Mutating a minibinder against an Alteromonadaceae LRAT domain-containing protein

The target is an LRAT domain-containing protein from Alteromonadaceae: MPAPLLWFGAACLGLYASNRANDAYLKSTNTVRTLPGDSSKRITPRNGAIVTCGIYGVLDHTGVWVNGNIYELSGKGLIRSVSPERFLHNRTGKKIYVACDEHYMPLAADDVSQRCIDNLFQLRDYHLINNNCHQFVAEMLTGERTKITSFSDLNEALSSLFLTSINWHEAKVDFR

The starting minibinder: NEVTEEDLDEIMSAMKEDYKDDDDEDAFEDFVMILKQAQIVNGLPPLSPEEIEELYEAFKEELNQ

The two are predicted to dock like this:
Amino acid sequence: MPAPLLWFGAACLGLYASNRANDAYLKSTNTVRTLPGDSSKRITPRNGAIVTCGIYGVLDHTGVWVNGNIYELSGKGLIRSVSPERFLHNRTGKKIYVACDEHYMPLAADDVSQRCIDNLFQLRDYHLINNNCHQFVAEMLTGERTKITSFSDLNEALSSLFLTSINWHEAKVDFR
Amino acid sequence: NEVTEEDLDEIMSAMKEDYKDDDDEDAFEDFVMILKQAQIVNGLPPLSPEEIEELYEAFKEELNQ
């Protein structure tokens, strides 16, 4: 195996290239009209809304907004509720985006918040590909475990569920 | 689309900056999320939790060199 730093850099390059292709695809199909980072419009999330942040520009991490916190499947497989600052890993200059319709309204399904609460602190095997942040969010949205593995898959699921193109706008967040 | 050496340098620079100042728990979680996506996209072999931890420690050791 190549040196670990070189190996990890190669993995990041592959992800970066794949994400650029997926972004183009999502826009070409009108699944997403506004990608994270395309808009500086600031929108107040509501309970059950879907939020995202970037990780090193190579992938998107997603969660569910509930009562000012974000429910997520962490990288170590814990379903937890974190502050917006913790969701960003306390990095400055990073932004959180919320999925909206064409009218700047956050998309949220019934029972999403309660499903998040009901699953709080469950631990999932983090090494398994199907236990990922996007699958967790989709599961909270629909109540059913699905096989999705990418931000692209999640956007398709959102667009299908809400019958609309997805628009990611900056989340108006009170960082305290 | 082809990824340039300039793109690689930019990504690695961002990661090095964050790993220098980040909580080790946060860095590990980011590493795992990236690794799992790389398995999907690049066809990397599946890894056990023990193998992931070993790879992460080797990555950190090299980064500090």

All structures and binding effects described here are inferred by computation, and none is measured.

The binder's F31, in helix 2, rests against the target's F8. What does adding a hydroxyl with F31Y do?

Prediction: The design is superior by the score and becomes the running best. Y31 still meets F8, while the binder's A14 and D18 make new contacts with the target's Y56. The hydroxyl finds no clear partner, so the benefit may be indirect.

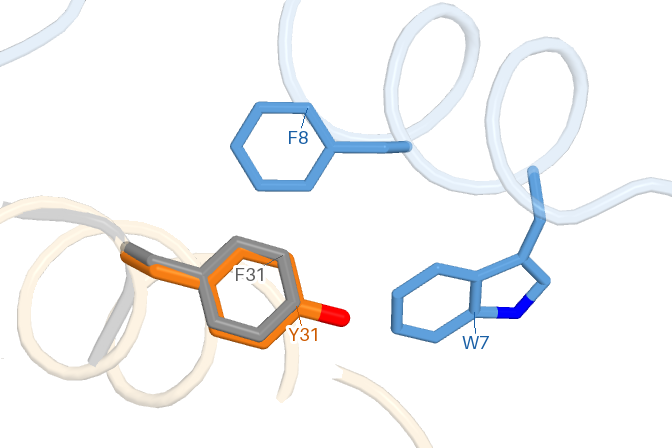
F31Y beside the target's W7 and F8, with the old side chain gray, the new one orange and target residues blue. These views use one predicted model apiece and draw its polar contacts as dashes; some don't hold up in repeat predictions, and the text doesn't count them.

In helix 1, the binder's M15 touches the target's F8 and Y56. How does M15F fare?

Prediction: Computed affinity is about the same, and M15 stays. F15 keeps Y56 but loses F8, suggesting that a rigid ring offers no advantage over flexible methionine.

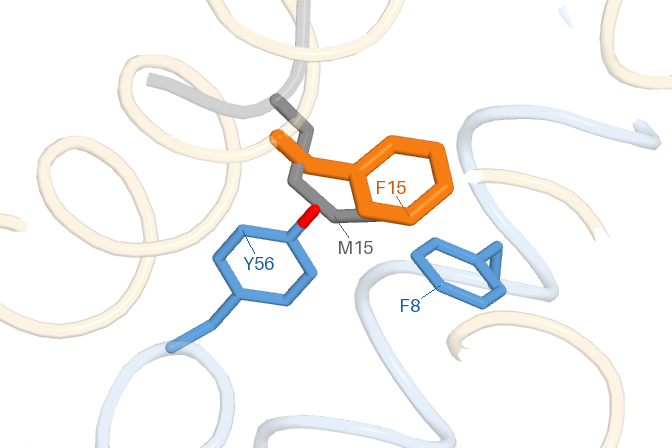
M15F with the target's F8 and Y56.

The binder's Q39, in helix 2, only grazes the target's I129. What follows from Q39L?

Prediction: Modelled affinity decreases sharply. L39 has no lasting partner, and the binder's F28 and L35 lose contacts. The mutation may disturb how helix 2 sits, since the faint original contact cannot explain so large a drop.

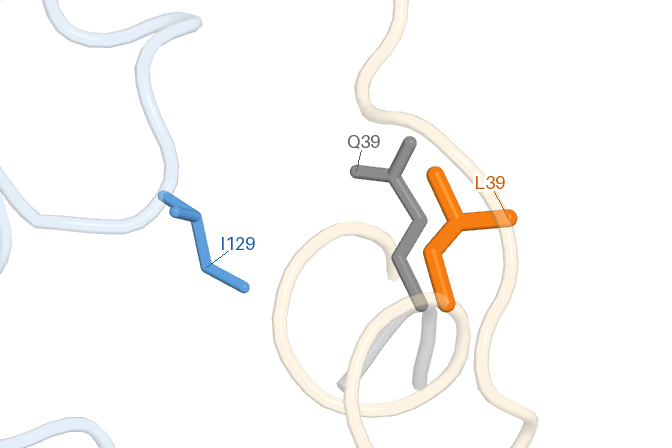
Q39L with the target's I129.

Early in helix 2, the binder's F28 lies against the target's K76 and Y126, while E29 touches G75 and K76 and forms a salt bridge with R80. What happens with F28V/E29I?

Prediction: This design is far inferior by the score and cannot be placed reliably on the target. Losing the aromatic ring, the negative charge or both could be responsible.

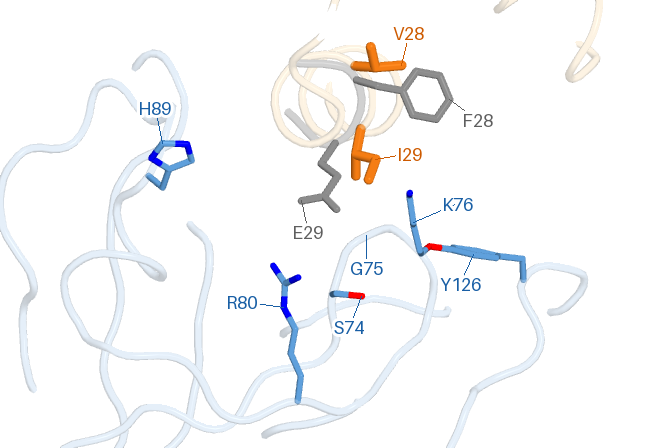
F28V/E29I with the target's S74, G75, K76, R80, H89 and Y126.

What about F28D alone, which replaces the binder's ring against the target's K76 and Y126 with a small acid?

Prediction: Expected affinity decreases greatly, again without a dependable bound structure. Although aspartate could in principle pair with lysine, both replacements of F28 suggest that a broad hydrophobic surface matters here.

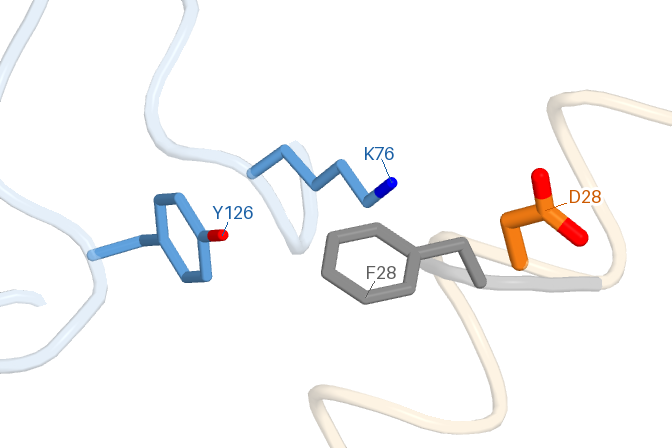
F28D with the target's K76 and Y126.

The binder's D18, in helix 1, hydrogen-bonds to the target's Y56 and pairs with R91, while D22 in the following loop has no stable partner. What does D18H/D22N bring?

Prediction: Computed affinity increases, and both mutations join the running best. H18 lies against Y56 and R91, and N22 brushes the target's H89 and N90. Ring packing may make up for the lost salt bridge, or removing two acids may ease repulsion within this acidic stretch of the binder. Neither mutation can be credited alone.

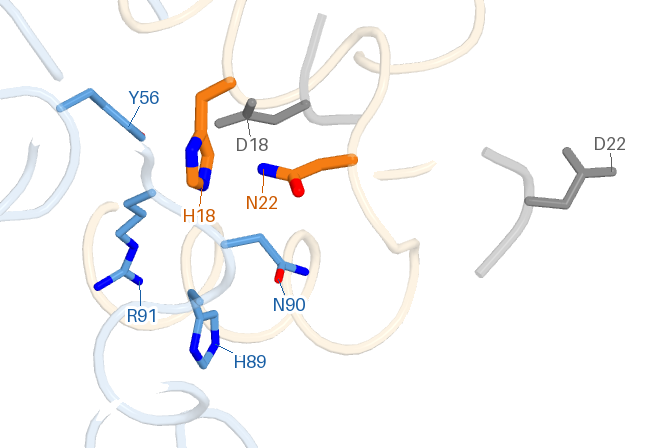
D18H/D22N with the target's Y56, H89, N90 and R91.

Late in helix 2, the binder's I40 meets the target's I129 and T149. Does I40L make a difference?

Prediction: The design is about level by the score, so I40 remains. L40 reaches the same partners, which suggests that this patch accepts either branching pattern.

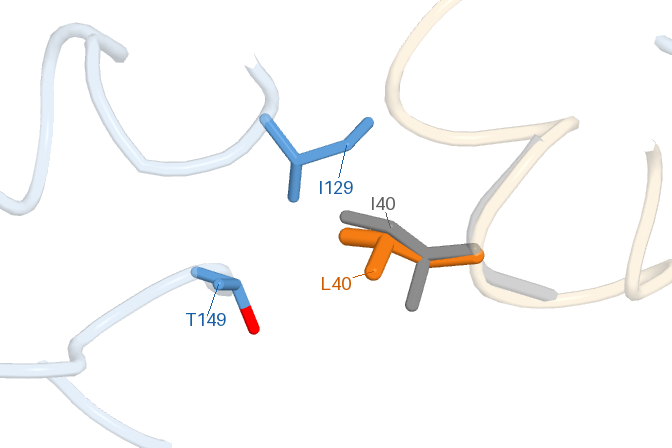
I40L with the target's I129 and T149.

Along helix 2, the binder's D30 touches the target's I55 and forms a salt bridge with R91, and V41 touches the target's S18. How does D30P/V41I turn out?

Prediction: There is a large decrease in modelled affinity. P30 now contacts the target's Y56, and I41 its L15. Proline is the likelier cause, since it removes the charge and can distort a helix, but the two effects are not separated.

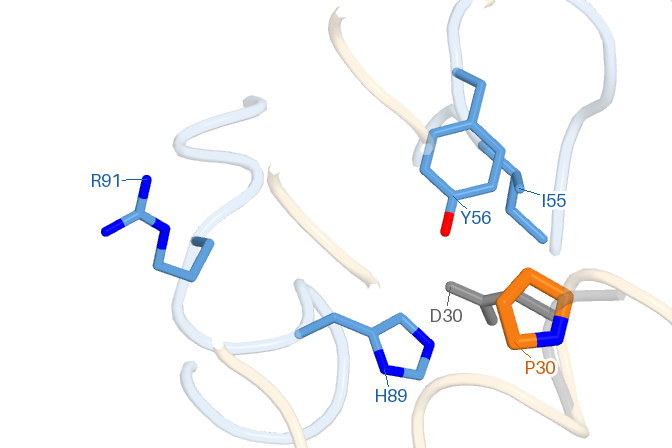
D30P with the target's I55, Y56, H89 and R91.

The binder's I34, midway along helix 2, sits among the target's F8, L15, Y56, V58 and L59. What is the effect of trimming it with I34V?

Prediction: The result is superior by the score, and V34 enters the running best. It keeps all those partners except L15, while the binder's E25 gains a salt bridge with the target's K76. A smaller side chain may let the helix settle more comfortably into this hydrophobic pocket.

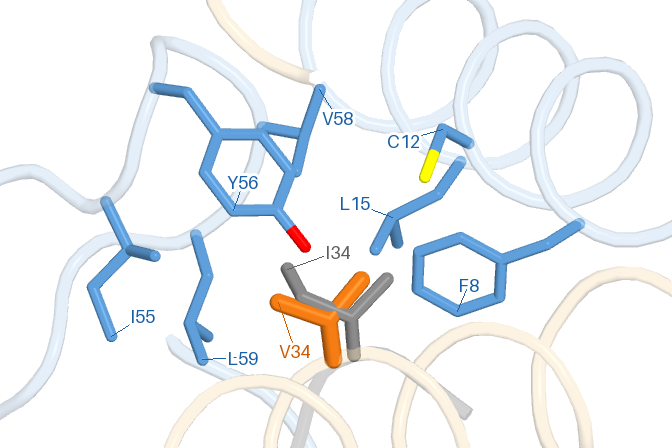
I34V with the target's F8, C12, L15, I55, Y56, V58 and L59.

The binder's D30 now touches the target's I55, hydrogen-bonds to H89 and pairs with R91. What does D30N do?

Prediction: Expected affinity decreases steeply. N30 retains I55 but loses both polar interactions. Asparagine is nearly the same size as aspartate, so the negative charge is probably what this site needs.

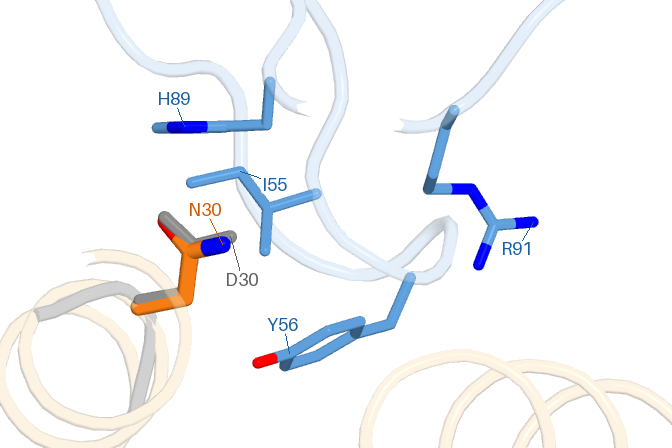
D30N with the target's I55, Y56, H89 and R91.

In the loop before helix 3, the binder's S48 makes faint contact with the target's H127. What comes of S48A?

Prediction: Modelled affinity is essentially unchanged, and the running best keeps S48. A48 has no persistent target contact, so the serine apparently contributes little.

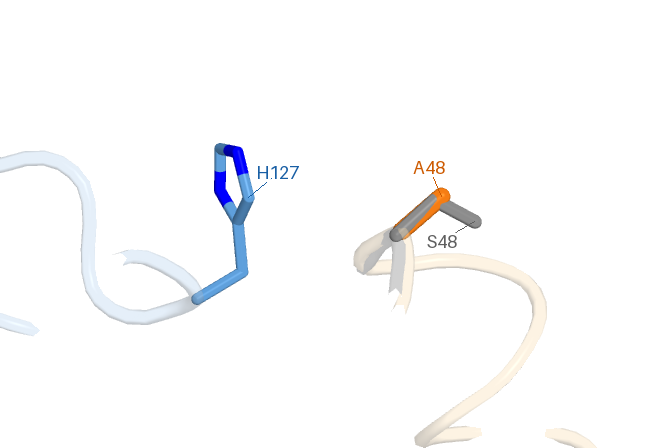
S48A with the target's H127.

The binder's loop residue N22 skims the target's N90, and E29 lies against G75 and K76 while pairing with R80. How does N22D/E29T compare with the running best?

Prediction: It is far inferior by the score. D22 has no stable partner, and T29 keeps G75 and K76 but loses R80. The missing salt bridge is a plausible cause, though the restored charge at position 22 may also matter.

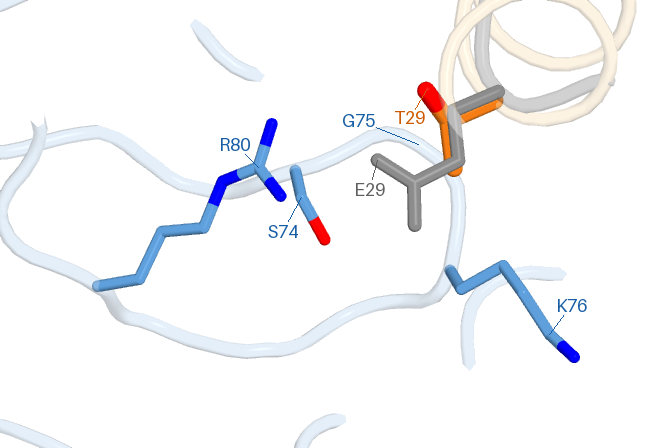
E29T with the target's S74, G75, K76 and R80.

What if the binder's D30, which meets the target's I55, H89 and R91, keeps its charge but grows longer through D30E?

Prediction: Computed affinity decreases by a wide margin. E30 still pairs with R91 but loses I55 and the hydrogen bond to H89. Charge alone seems insufficient, and the extra carbon probably misplaces the carboxylate.

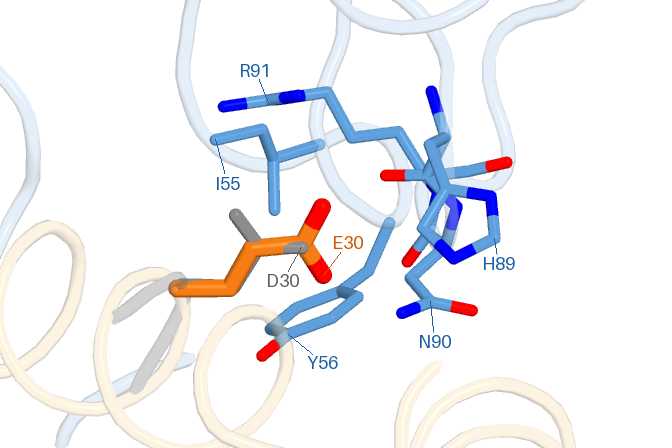
D30E with the target's I55, Y56, H89, N90 and R91.

In helix 2, the binder's D26 pairs with the target's R86 and touches H89, while K36 hydrogen-bonds to the target's backbone at Y126 and N131. What results from D26Q/K36Y?

Prediction: The design roughly ties by the score, and neither mutation is kept. Q26 bonds to the backbone of H89 and touches the target's R91, while Y36 leans on the target's Y126 and H127. New contacts may offset the lost ones, or one mutation may mask the other.

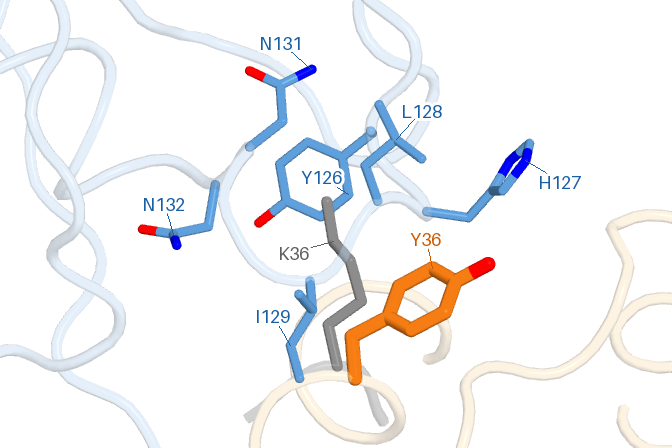
K36Y with the target's Y126, H127, L128, I129, N131 and N132.

The binder's D26 engages the target's R86 and H89, and L63 in helix 3 touches the target's L5. Where does D26Y/L63F lead?

Prediction: Modelled affinity decreases substantially. Y26 lies against R86 with a hydrogen bond in place of the salt bridge, and F63 loses L5. The binder's D7 also loses its salt bridge with the target's R20. Weaker charge pairing and lost hydrophobic contact could both contribute.

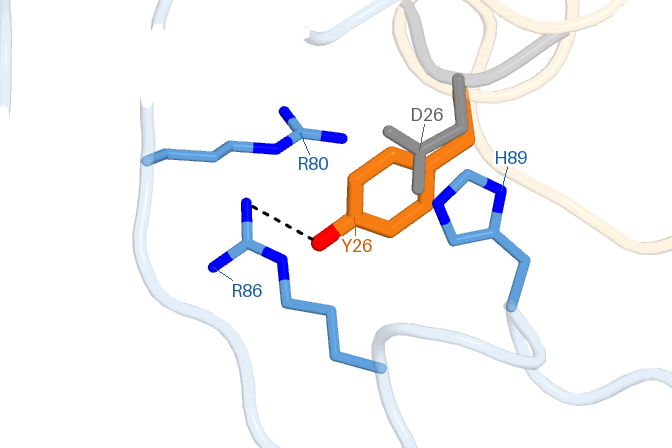
D26Y with the target's R80, R86 and H89.

The binder's H18 rests on the target's Y56, and L63 on the target's L5. What does H18Y/L63S change?

Prediction: By the score, the design is inferior. Y18 keeps Y56 and adds the target's N90, whereas S63 hardly reaches L5. Losing leucine's hydrophobic contact may be the cost, although the bulkier Y18 cannot be ruled out.

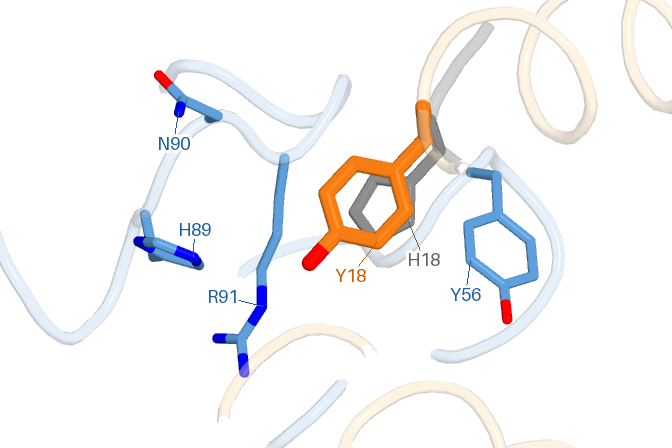
H18Y with the target's Y56, H89, N90 and R91.

The binder's M15 contacts the target's F8 and Y56, and D30 contacts its I55, H89 and R91. How does M15Q/D30E perform?

Prediction: Expected affinity decreases. Q15 keeps both partners, and E30 holds I55 and R91 but again lacks the hydrogen bond to H89, a likely reason for the loss. The drop is smaller than with D30E alone, so Q15 may partly compensate.

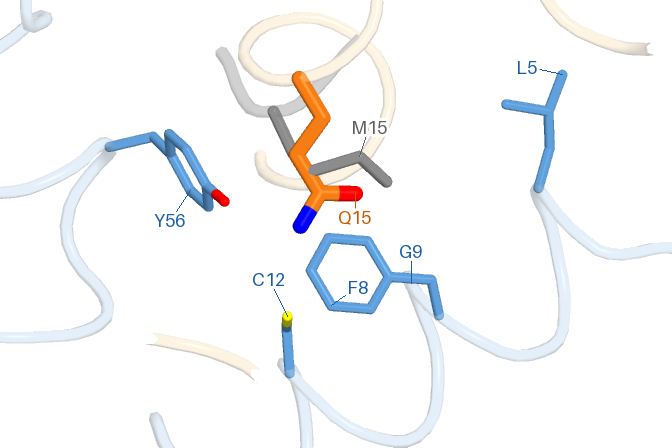
M15Q with the target's L5, F8, G9, C12 and Y56.

The overall best design carries D18H/D22N/F31Y/I34V. It is far superior to the start by the score, and its interface is predicted with confidence. Its sequence is: NEVTEEDLDEIMSAMKEHYKDNDDEDAFEDYVMVLKQAQIVNGLPPLSPEEIEELYEAFKEELNQ

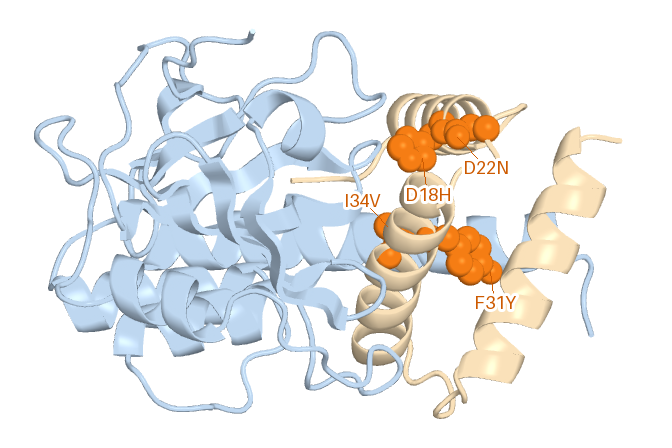
The final complex, with the target pale blue, the binder pale orange and the side chains of D18H/D22N/F31Y/I34V as orange spheres.

For this target, the predictions favor a binder whose helix 2 combines hydrophobic packing with well-placed acids. Valine is preferred to isoleucine at binder position 34, among the target's F8, Y56, V58 and L59, and tyrosine to phenylalanine at 31. Position 28 appears to need its aromatic ring. The clearest requirement is aspartate at 30, whose charge and short reach suit the target's H89 and R91. The binder's E29, opposite the target's R80, also looks worth keeping, though it is only changed alongside other residues.

Around that core, the predictions favor the binder's H18 and N22 as a pair, and probably leucine at 63 against the target's L5. They tolerate M15F, I40L, S48A and D26Q/K36Y without gain. They argue against replacing D30 with proline, asparagine or glutamate, against shrinking F28, and against leucine at 39, where glutamine matters more than its modest contact suggests.